# A nanobody against an ArsR family regulator

The surface this nanobody covers is mostly helical. It consists of one helix near the target's C-terminal end, where acidic and polar side chains lie among hydrophobic ones, and an edge of an earlier helix. The target is an ArsR family transcriptional regulator from Actinomycetes. All structures here are computer models, and every effect on binding is predicted from those models rather than measured.

Target sequence: MIEYEGQRSGETPEVHAPAAALFHGLADPTRLMILEHLRSGEHKVKELTDHLGLAQSTVSAHLSCLRDCGLVVSRPAGRASMYSLANAQLLFALLDDANHYIGLSSSHELDTHDFAEIHGNESTLGATL

Starting nanobody: QVQLVESGGGLVQAGGSLRLSCAVSGRTDLTYAVGWFRQAPGKEREFVAGITAATGRTYVADSAKGRFTISRDNAKNSVYLQMDSLKPEDTALYYCAAIRWGNWGPVSDESKYSYWGQGTQVTVSS

This is the structural model for those sequences.
Amino acid sequence: MIEYEGQRSGETPEVHAPAAALFHGLADPTRLMILEHLRSGEHKVKELTDHLGLAQSTVSAHLSCLRDCGLVVSRPAGRASMYSLANAQLLFALLDDANHYIGLSSSHELDTHDFAEIHGNESTLGATL
Amino acid sequence: QVQLVESGGGLVQAGGSLRLSCAVSGRTDLTYAVGWFRQAPGKEREFVAGITAATGRTYVADSAKGRFTISRDNAKNSVYLQMDSLKPEDTALYYCAAIRWGNWGPVSDESKYSYWGQGTQVTVSS
Repeated sequence: MIEYEGQRSGETPEVHAPAAALFHGLADPTRLMILEHLRSGEHKVKELTDHLGLAQSTVSAHLSCLRDCGLVVSRPAGRASMYSLANAQLLFALLDDANHYIGLSSSHELDTHDFAEIHGNESTLGATL
Repeated sequence: QVQLVESGGGLVQAGGSLRLSCAVSGRTDLTYAVGWFRQAPGKEREFVAGITAATGRTYVADSAKGRFTISRDNAKNSVYLQMDSLKPEDTALYYCAAIRWGNWGPVSDESKYSYWGQGTQVTVSS
């Protein structure tokens, strides 16, 4: 929602809401795994749950999030819904840029220093995922 | 699930040129980037150049800048390394390698590469 219509005095973060929604959709390792799986084509929720080893309600919530931000689309197929990538070419171009950014910082800051700044030393990169 | 085959190596005089080719097959849709590495006798393997599949962004090591050009032909699933102004120091076994999606990090980082070719020898005589 736009902040106080007719007002300009306090520019509001809400002007960034569409971008924030897209990045929110991507900001989860499980959702990234789902997007990678969908590169092979359409999938039912059950196929994704079987592959990922997650509860159906969890996978359905992730798919709903991805659909709401425009990263996946669904179509009915009998009693099931089939999910697919909305635009694979644009998505993977965006992820290419994201990895370029990660690579620029990771030798000095992102992979090592962000984790090391939490706890100080070099053994940190492989601990978390 | 991804196979890489290098070709185009050989013996060349200093100042000369060679073009290496890397044919990529199998699940090429899983490939984030293809890179070239080289290893001279007694030295560690080092990154030379890489190119991403989605946008064609290129990365070139400082030792090769201005002399080597990496390119791709998506219709042939091939990546090329054009090497010009060759020096004896470029003598090495050259490997083509690929990063799969999910291996986030620098394209120059050897540890990100999951698939490797057998290598092709480049020898630059003085």

Residues are numbered sequentially along each chain, not by an antibody scheme. Each step is built on the current lead and compared with it, beginning with the starting nanobody.

## 1. L30→S

The binder's L30, in CDR1, only grazes target R39. The predicted binding outlook for L30→S is neutral, so the lead stays.

Serine makes no lasting contact. The binder settles differently, bringing its F47 and S108 against target L110 and its Y59 against target T112, with no net benefit. The leucine probably contributes little.

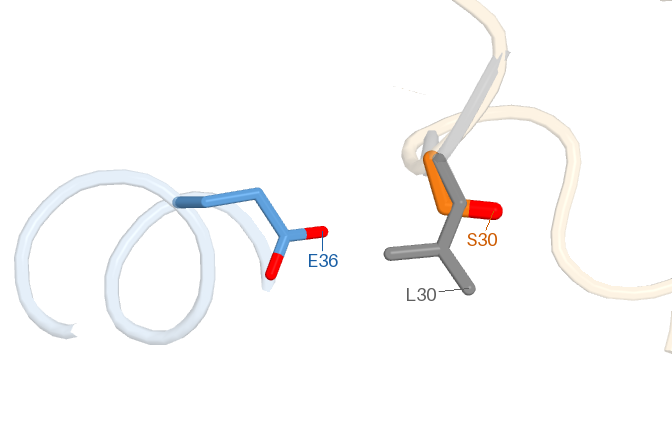
L30→S near target E36, with the old binder overlaid on the new pose; in the close-ups the old side chain is gray, the new one orange and target residues blue. Here and below, any dashes link polar atoms that lie close in one sampled model; a bond that most other predictions lack is treated as absent in the text.

## 2. Y59→L

In CDR2, Y59 lies against target H100 and hydrogen-bonds to it. The predicted affinity with Y59→L trails that of the current lead, and the change is dropped.

Leucine keeps no regular contact with the target. It is shorter than tyrosine and has neither ring nor hydroxyl, which likely leaves it unable to engage the histidine.

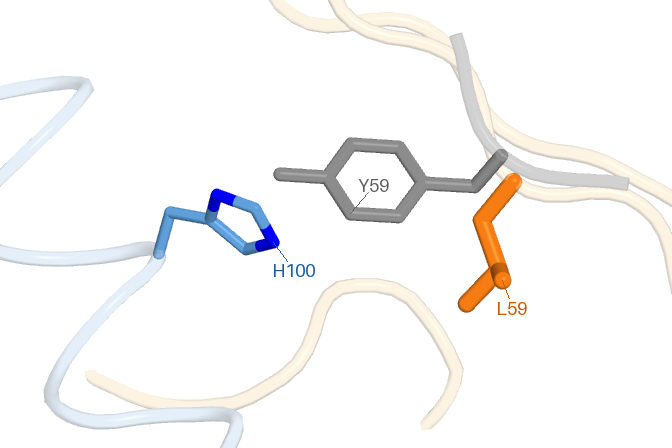
Y59→L beside target H100.

## 3. W101→I

W101 in CDR3 rests against target R39, F92, L95 and D96. Given W101→I, modelled binding drops, and the tryptophan stays.

The binder repositions, and isoleucine reaches only target E36 and R39. The broad indole ring spans both helices, whereas the smaller branched side chain gives up the hydrophobic F92 and L95. That loss is the likely cost.

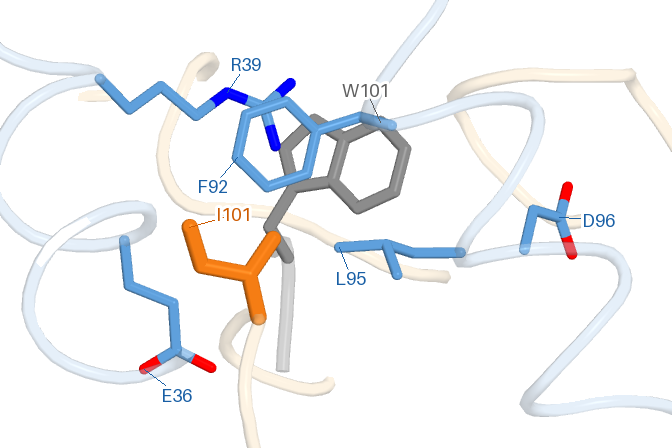
W101→I with target E36, R39, F92, L95 and D96.

## 4. D29→Q + W104→T + P106→L

The backbone of binder D29, in CDR1, hydrogen-bonds to target R39. In CDR3, W104 covers target L95, A98, N99 and I102, while P106 touches target G103 and S106. Together, these changes probably impair binding severely, and none is kept.

The model finds no reliable placement for this variant, so its contacts cannot be read. Replacing tryptophan with threonine removes much hydrophobic surface, but this step cannot separate that from the other changes.

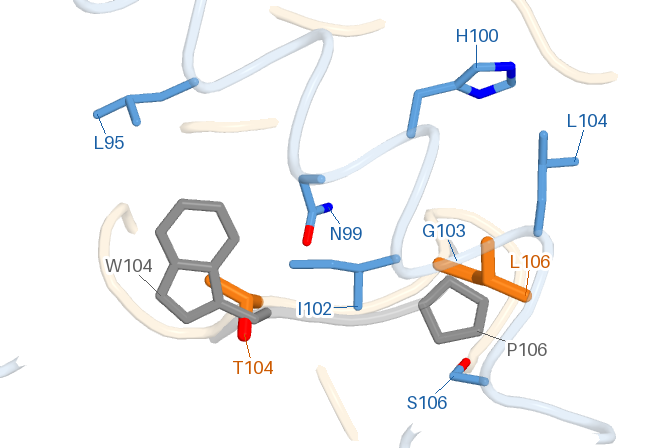
W104→T and P106→L, overlaid on the earlier design's pose, near target L95, N99, I102, G103 and S106.

## 5. Y32→R

Y32 in CDR1 sits against target D96 and N99 and hydrogen-bonds to both. Following Y32→R, the nanobody is expected to bind less tightly, so the lead is unchanged.

Arginine keeps the contact and hydrogen bond with N99 but loses D96, and binder W104 picks up target L32. A positive charge might seem suited to a nearby aspartate, yet no salt bridge forms. The flexible chain apparently fills this space less well than a ring.

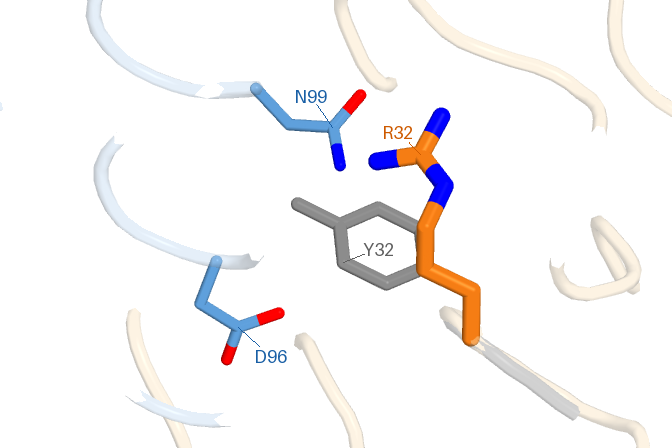
Y32→R with target D96 and N99, the old binder overlaid on the new pose.

## 6. Y32→F

This step returns to Y32, with its contacts and hydrogen bonds to target D96 and N99. Y32→F has essentially no effect on predicted binding and is not adopted.

With some movement of the binder, phenylalanine still lies against both residues, though it cannot hydrogen-bond to them. Taken with the arginine result, this suggests that the ring matters more here than the hydroxyl.

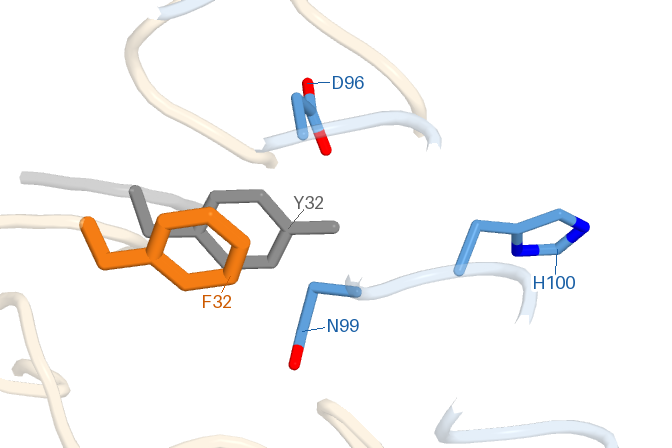
Y32→F with target D96, N99 and H100.

## 7. T31→I

T31 in CDR1 has no persistent contact with the target. The computed binding outlook for T31→I is positive, and this variant becomes the current lead.

Isoleucine makes no persistent contact either, although the binder sits differently. The contacts do not explain the gain. An indirect effect on the shape of CDR1, next to Y32, is one possibility.

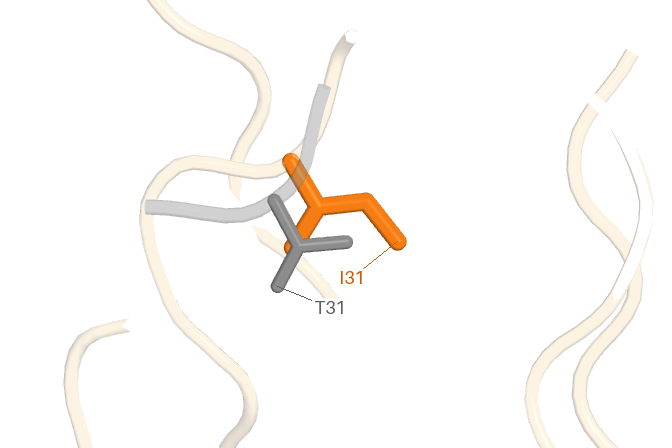
T31→I, with no target residue close enough to be drawn.

## 8. Y59→F

In the lead carrying I31, Y59 still touches target H100 and hydrogen-bonds to it. The modelled affinity with Y59→F falls far short of the current lead's, so tyrosine is retained.

Phenylalanine lies against target H100 and E109 but loses the hydrogen bond. As the binder moves, its R57 gains a hydrogen bond to H100 and its P106 leaves target S106. Both leucine and phenylalanine lack the hydroxyl and both fare worse, which points to that group as important at position 59. The same chemical change can thus be tolerated at one tyrosine and costly at another.

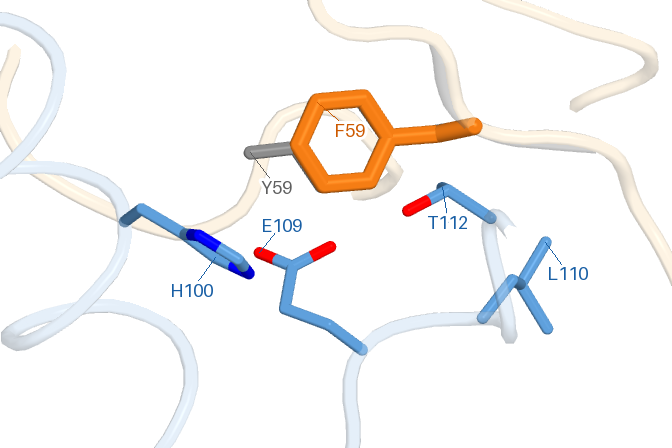
Y59→F with target H100, E109, L110 and T112, the old binder overlaid on the new pose.

## 9. P106→K

The binder's P106 meets target G103 and S106. With P106→K, predicted binding stays about level, and the lead keeps its proline.

The binder adjusts, and lysine touches only G103. Neither the rigid proline ring nor the contact with target S106 seems essential.

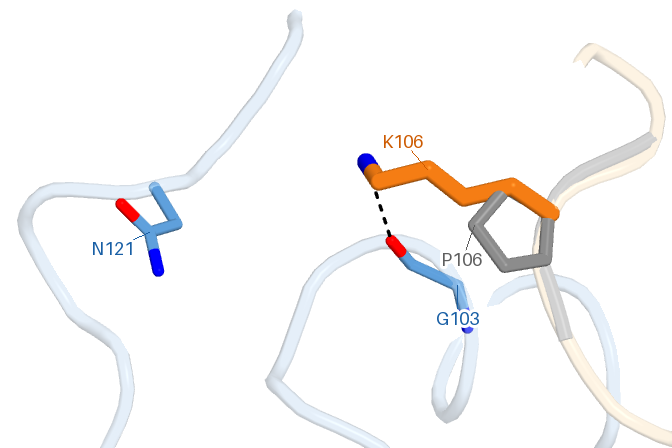
P106→K with target G103 and N121, the old binder overlaid on the new pose.

## 10. K112→R

The binder's K112, in CDR3, does not regularly touch the target. K112→R probably impairs binding, according to the model, and is set aside.

Arginine preserves the charge and also stays clear of the target, while the binder's placement changes. The contacts offer no explanation for the loss.

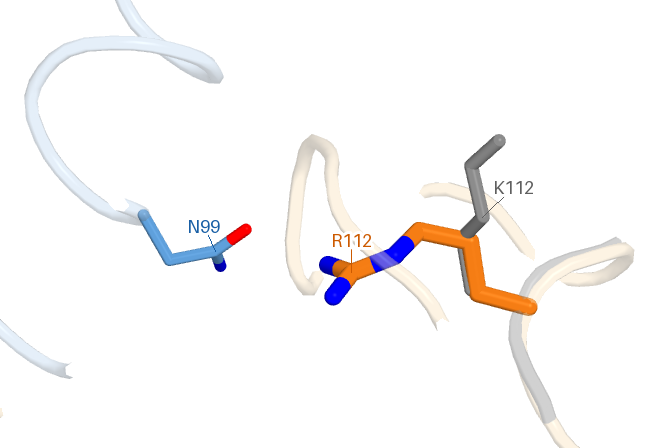
K112→R with target N99, the old binder overlaid on the new pose.

## 11. L30→S

This change comes up again, now beside I31, in a lead where L30 has no lasting target contact. Following L30→S, the nanobody is expected to bind about as tightly as the current lead, which stays in place.

The binder moves, but serine finds no partner. Two neutral results on different backgrounds suggest that the leucine is dispensable.

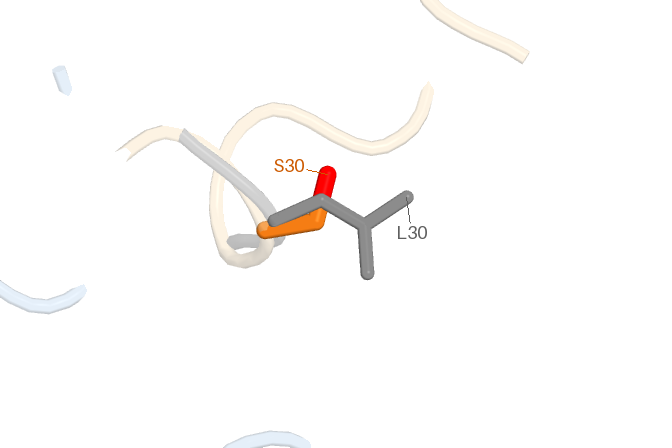
L30→S, with the old binder overlaid on the new pose and no target residue close enough to be drawn.

## 12. W104→M

In the current lead, W104 covers target L95, N99 and I102. W104→M greatly weakens predicted binding and is discarded.

Methionine reaches only N99, the binder is displaced, and its P106 loses target S106. Although hydrophobic, methionine is narrow and flexible, and it probably cannot bridge L95 and I102 as the flat indole does. This may also account for part of the loss in step 4.

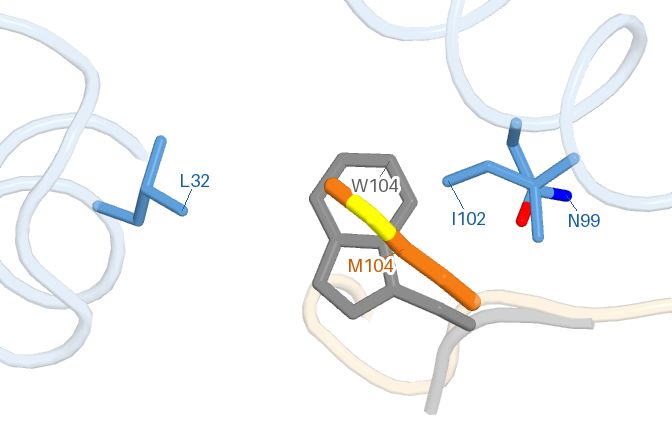
W104→M with target L32, N99 and I102, the old binder overlaid on the new pose.

## 13. L30→S + A53→S + P106→K

Neither L30 in CDR1 nor A53 in CDR2 holds a contact with the target, while binder P106 touches target G103 and S106. The predicted binding outlook for the combination is positive. It becomes the current lead, with I31 carried forward.

The binder reseats itself, neither serine engages the target steadily, and lysine touches only G103, so the contacts do not account for the improvement. L30→S and P106→K are each neutral alone on the same lead, but A53→S has no separate test. The gain could come from that change or from the combination.

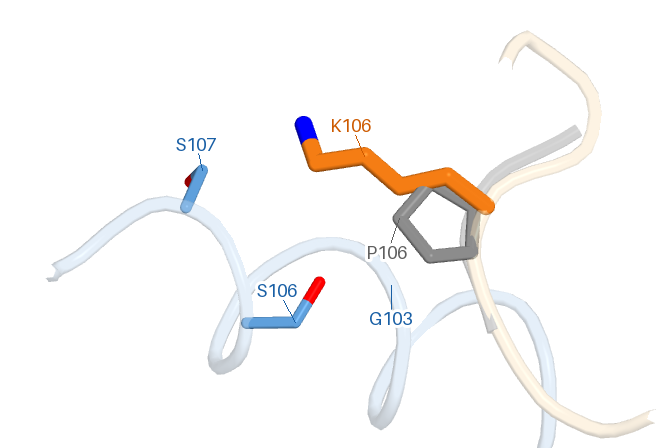
P106→K with target G103, S106 and S107.

## 14. T55→A + Y59→F + G105→P

T55 in CDR2 lies against target A93 and D96, hydrogen-bonding to D96 through both backbone and side chain. Binder Y59 touches and hydrogen-bonds to target H100, and the backbone of G105 in CDR3 hydrogen-bonds to target N99. The computed affinity with all three changes is far below that of the current lead, and they are not kept.

No dependable placement emerges. Alanine and phenylalanine each remove a hydroxyl, and proline removes a backbone NH while constraining the loop. Y59→F is costly alone in step 8 and could be enough here, so the share of the other two is unknown.

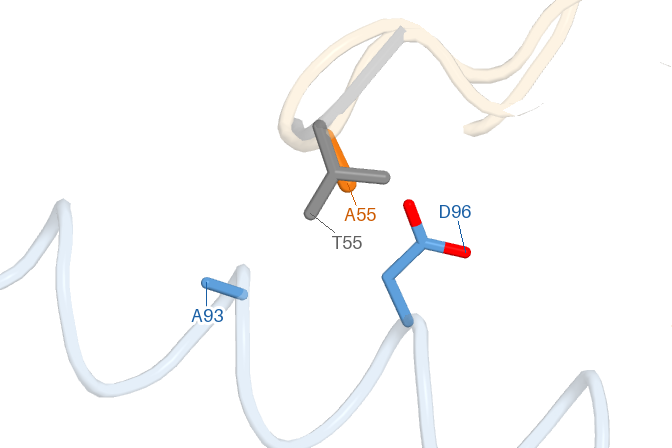
T55→A with target A93 and D96, the variant overlaid on the earlier design's pose.

## 15. T52→Y + W101→Q + K106→Y

T52 in CDR2 touches and hydrogen-bonds to target D96. Binder W101 spans target R39, F92, L95 and D96, and binder K106 meets target G103. Given these changes, predicted binding drops sharply, and the lead stands.

The model cannot place this variant with any certainty. Tyrosine at 52 may crowd D96, and glutamine at 101 gives up the ring that appears useful in step 3. No single change can be blamed from this result.

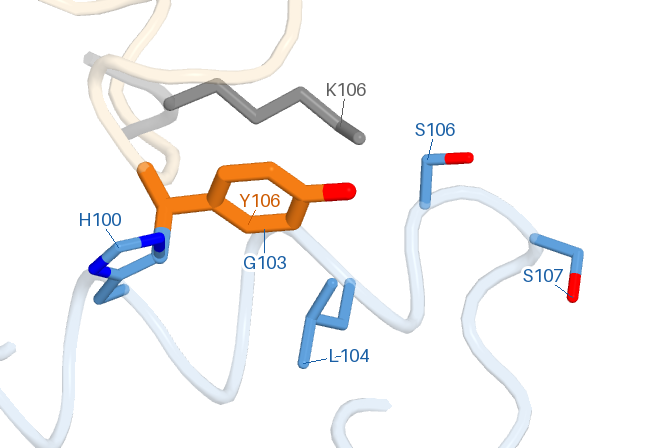
K106→Y with target H100, G103, L104, S106 and S107.

## The resulting design

The best design overall comes from step 13 and carries L30→S + T31→I + A53→S + P106→K. It is predicted to bind far better than the starting nanobody, and its modelled interface is of moderate confidence.

Final sequence: QVQLVESGGGLVQAGGSLRLSCAVSGRTDSIYAVGWFRQAPGKEREFVAGITSATGRTYVADSAKGRFTISRDNAKNSVYLQMDSLKPEDTALYYCAAIRWGNWGKVSDESKYSYWGQGTQVTVSS

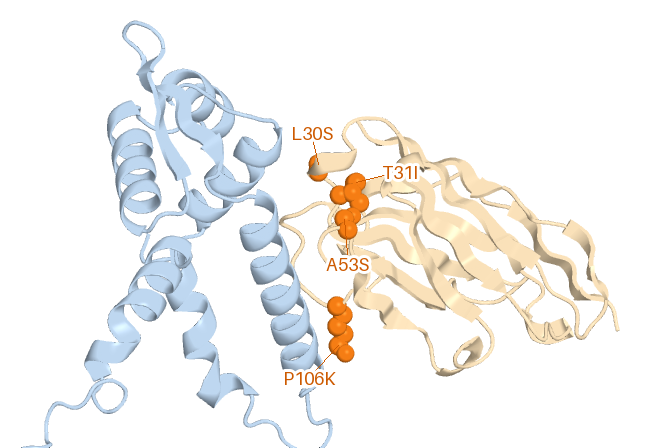
The whole final complex, with the target pale blue, the binder pale orange and the side chains that differ from the start as orange spheres.

## What this target wants from a binder

The predictions favor two large aromatic side chains in CDR3: W101 over target R39, F92, L95 and D96, and W104 over target L95, N99 and I102. They also favor a hydroxyl-bearing ring at binder position 59, facing target H100. At position 32, against target D96 and N99, either tyrosine or phenylalanine serves.

Polar contacts complete the modelled interface. Binder T52 and T55 hydrogen-bond to target D96, R57 forms a salt bridge with target D97, and the backbones of D29 and G105 bond to target R39 and N99, respectively. Binder A54 adds a small hydrophobic contact with target F92. None of these positions is changed alone, so their individual worth is untested.

The predicted gains come from positions with little or no direct contact, namely I31 and the combination of S30, S53 and K106. Such positions are worth exploring, though K112→R shows that they can also cost. The predictions argue against shrinking either tryptophan, removing the hydroxyl at 59, putting arginine at 32, or replacing several contact residues at once.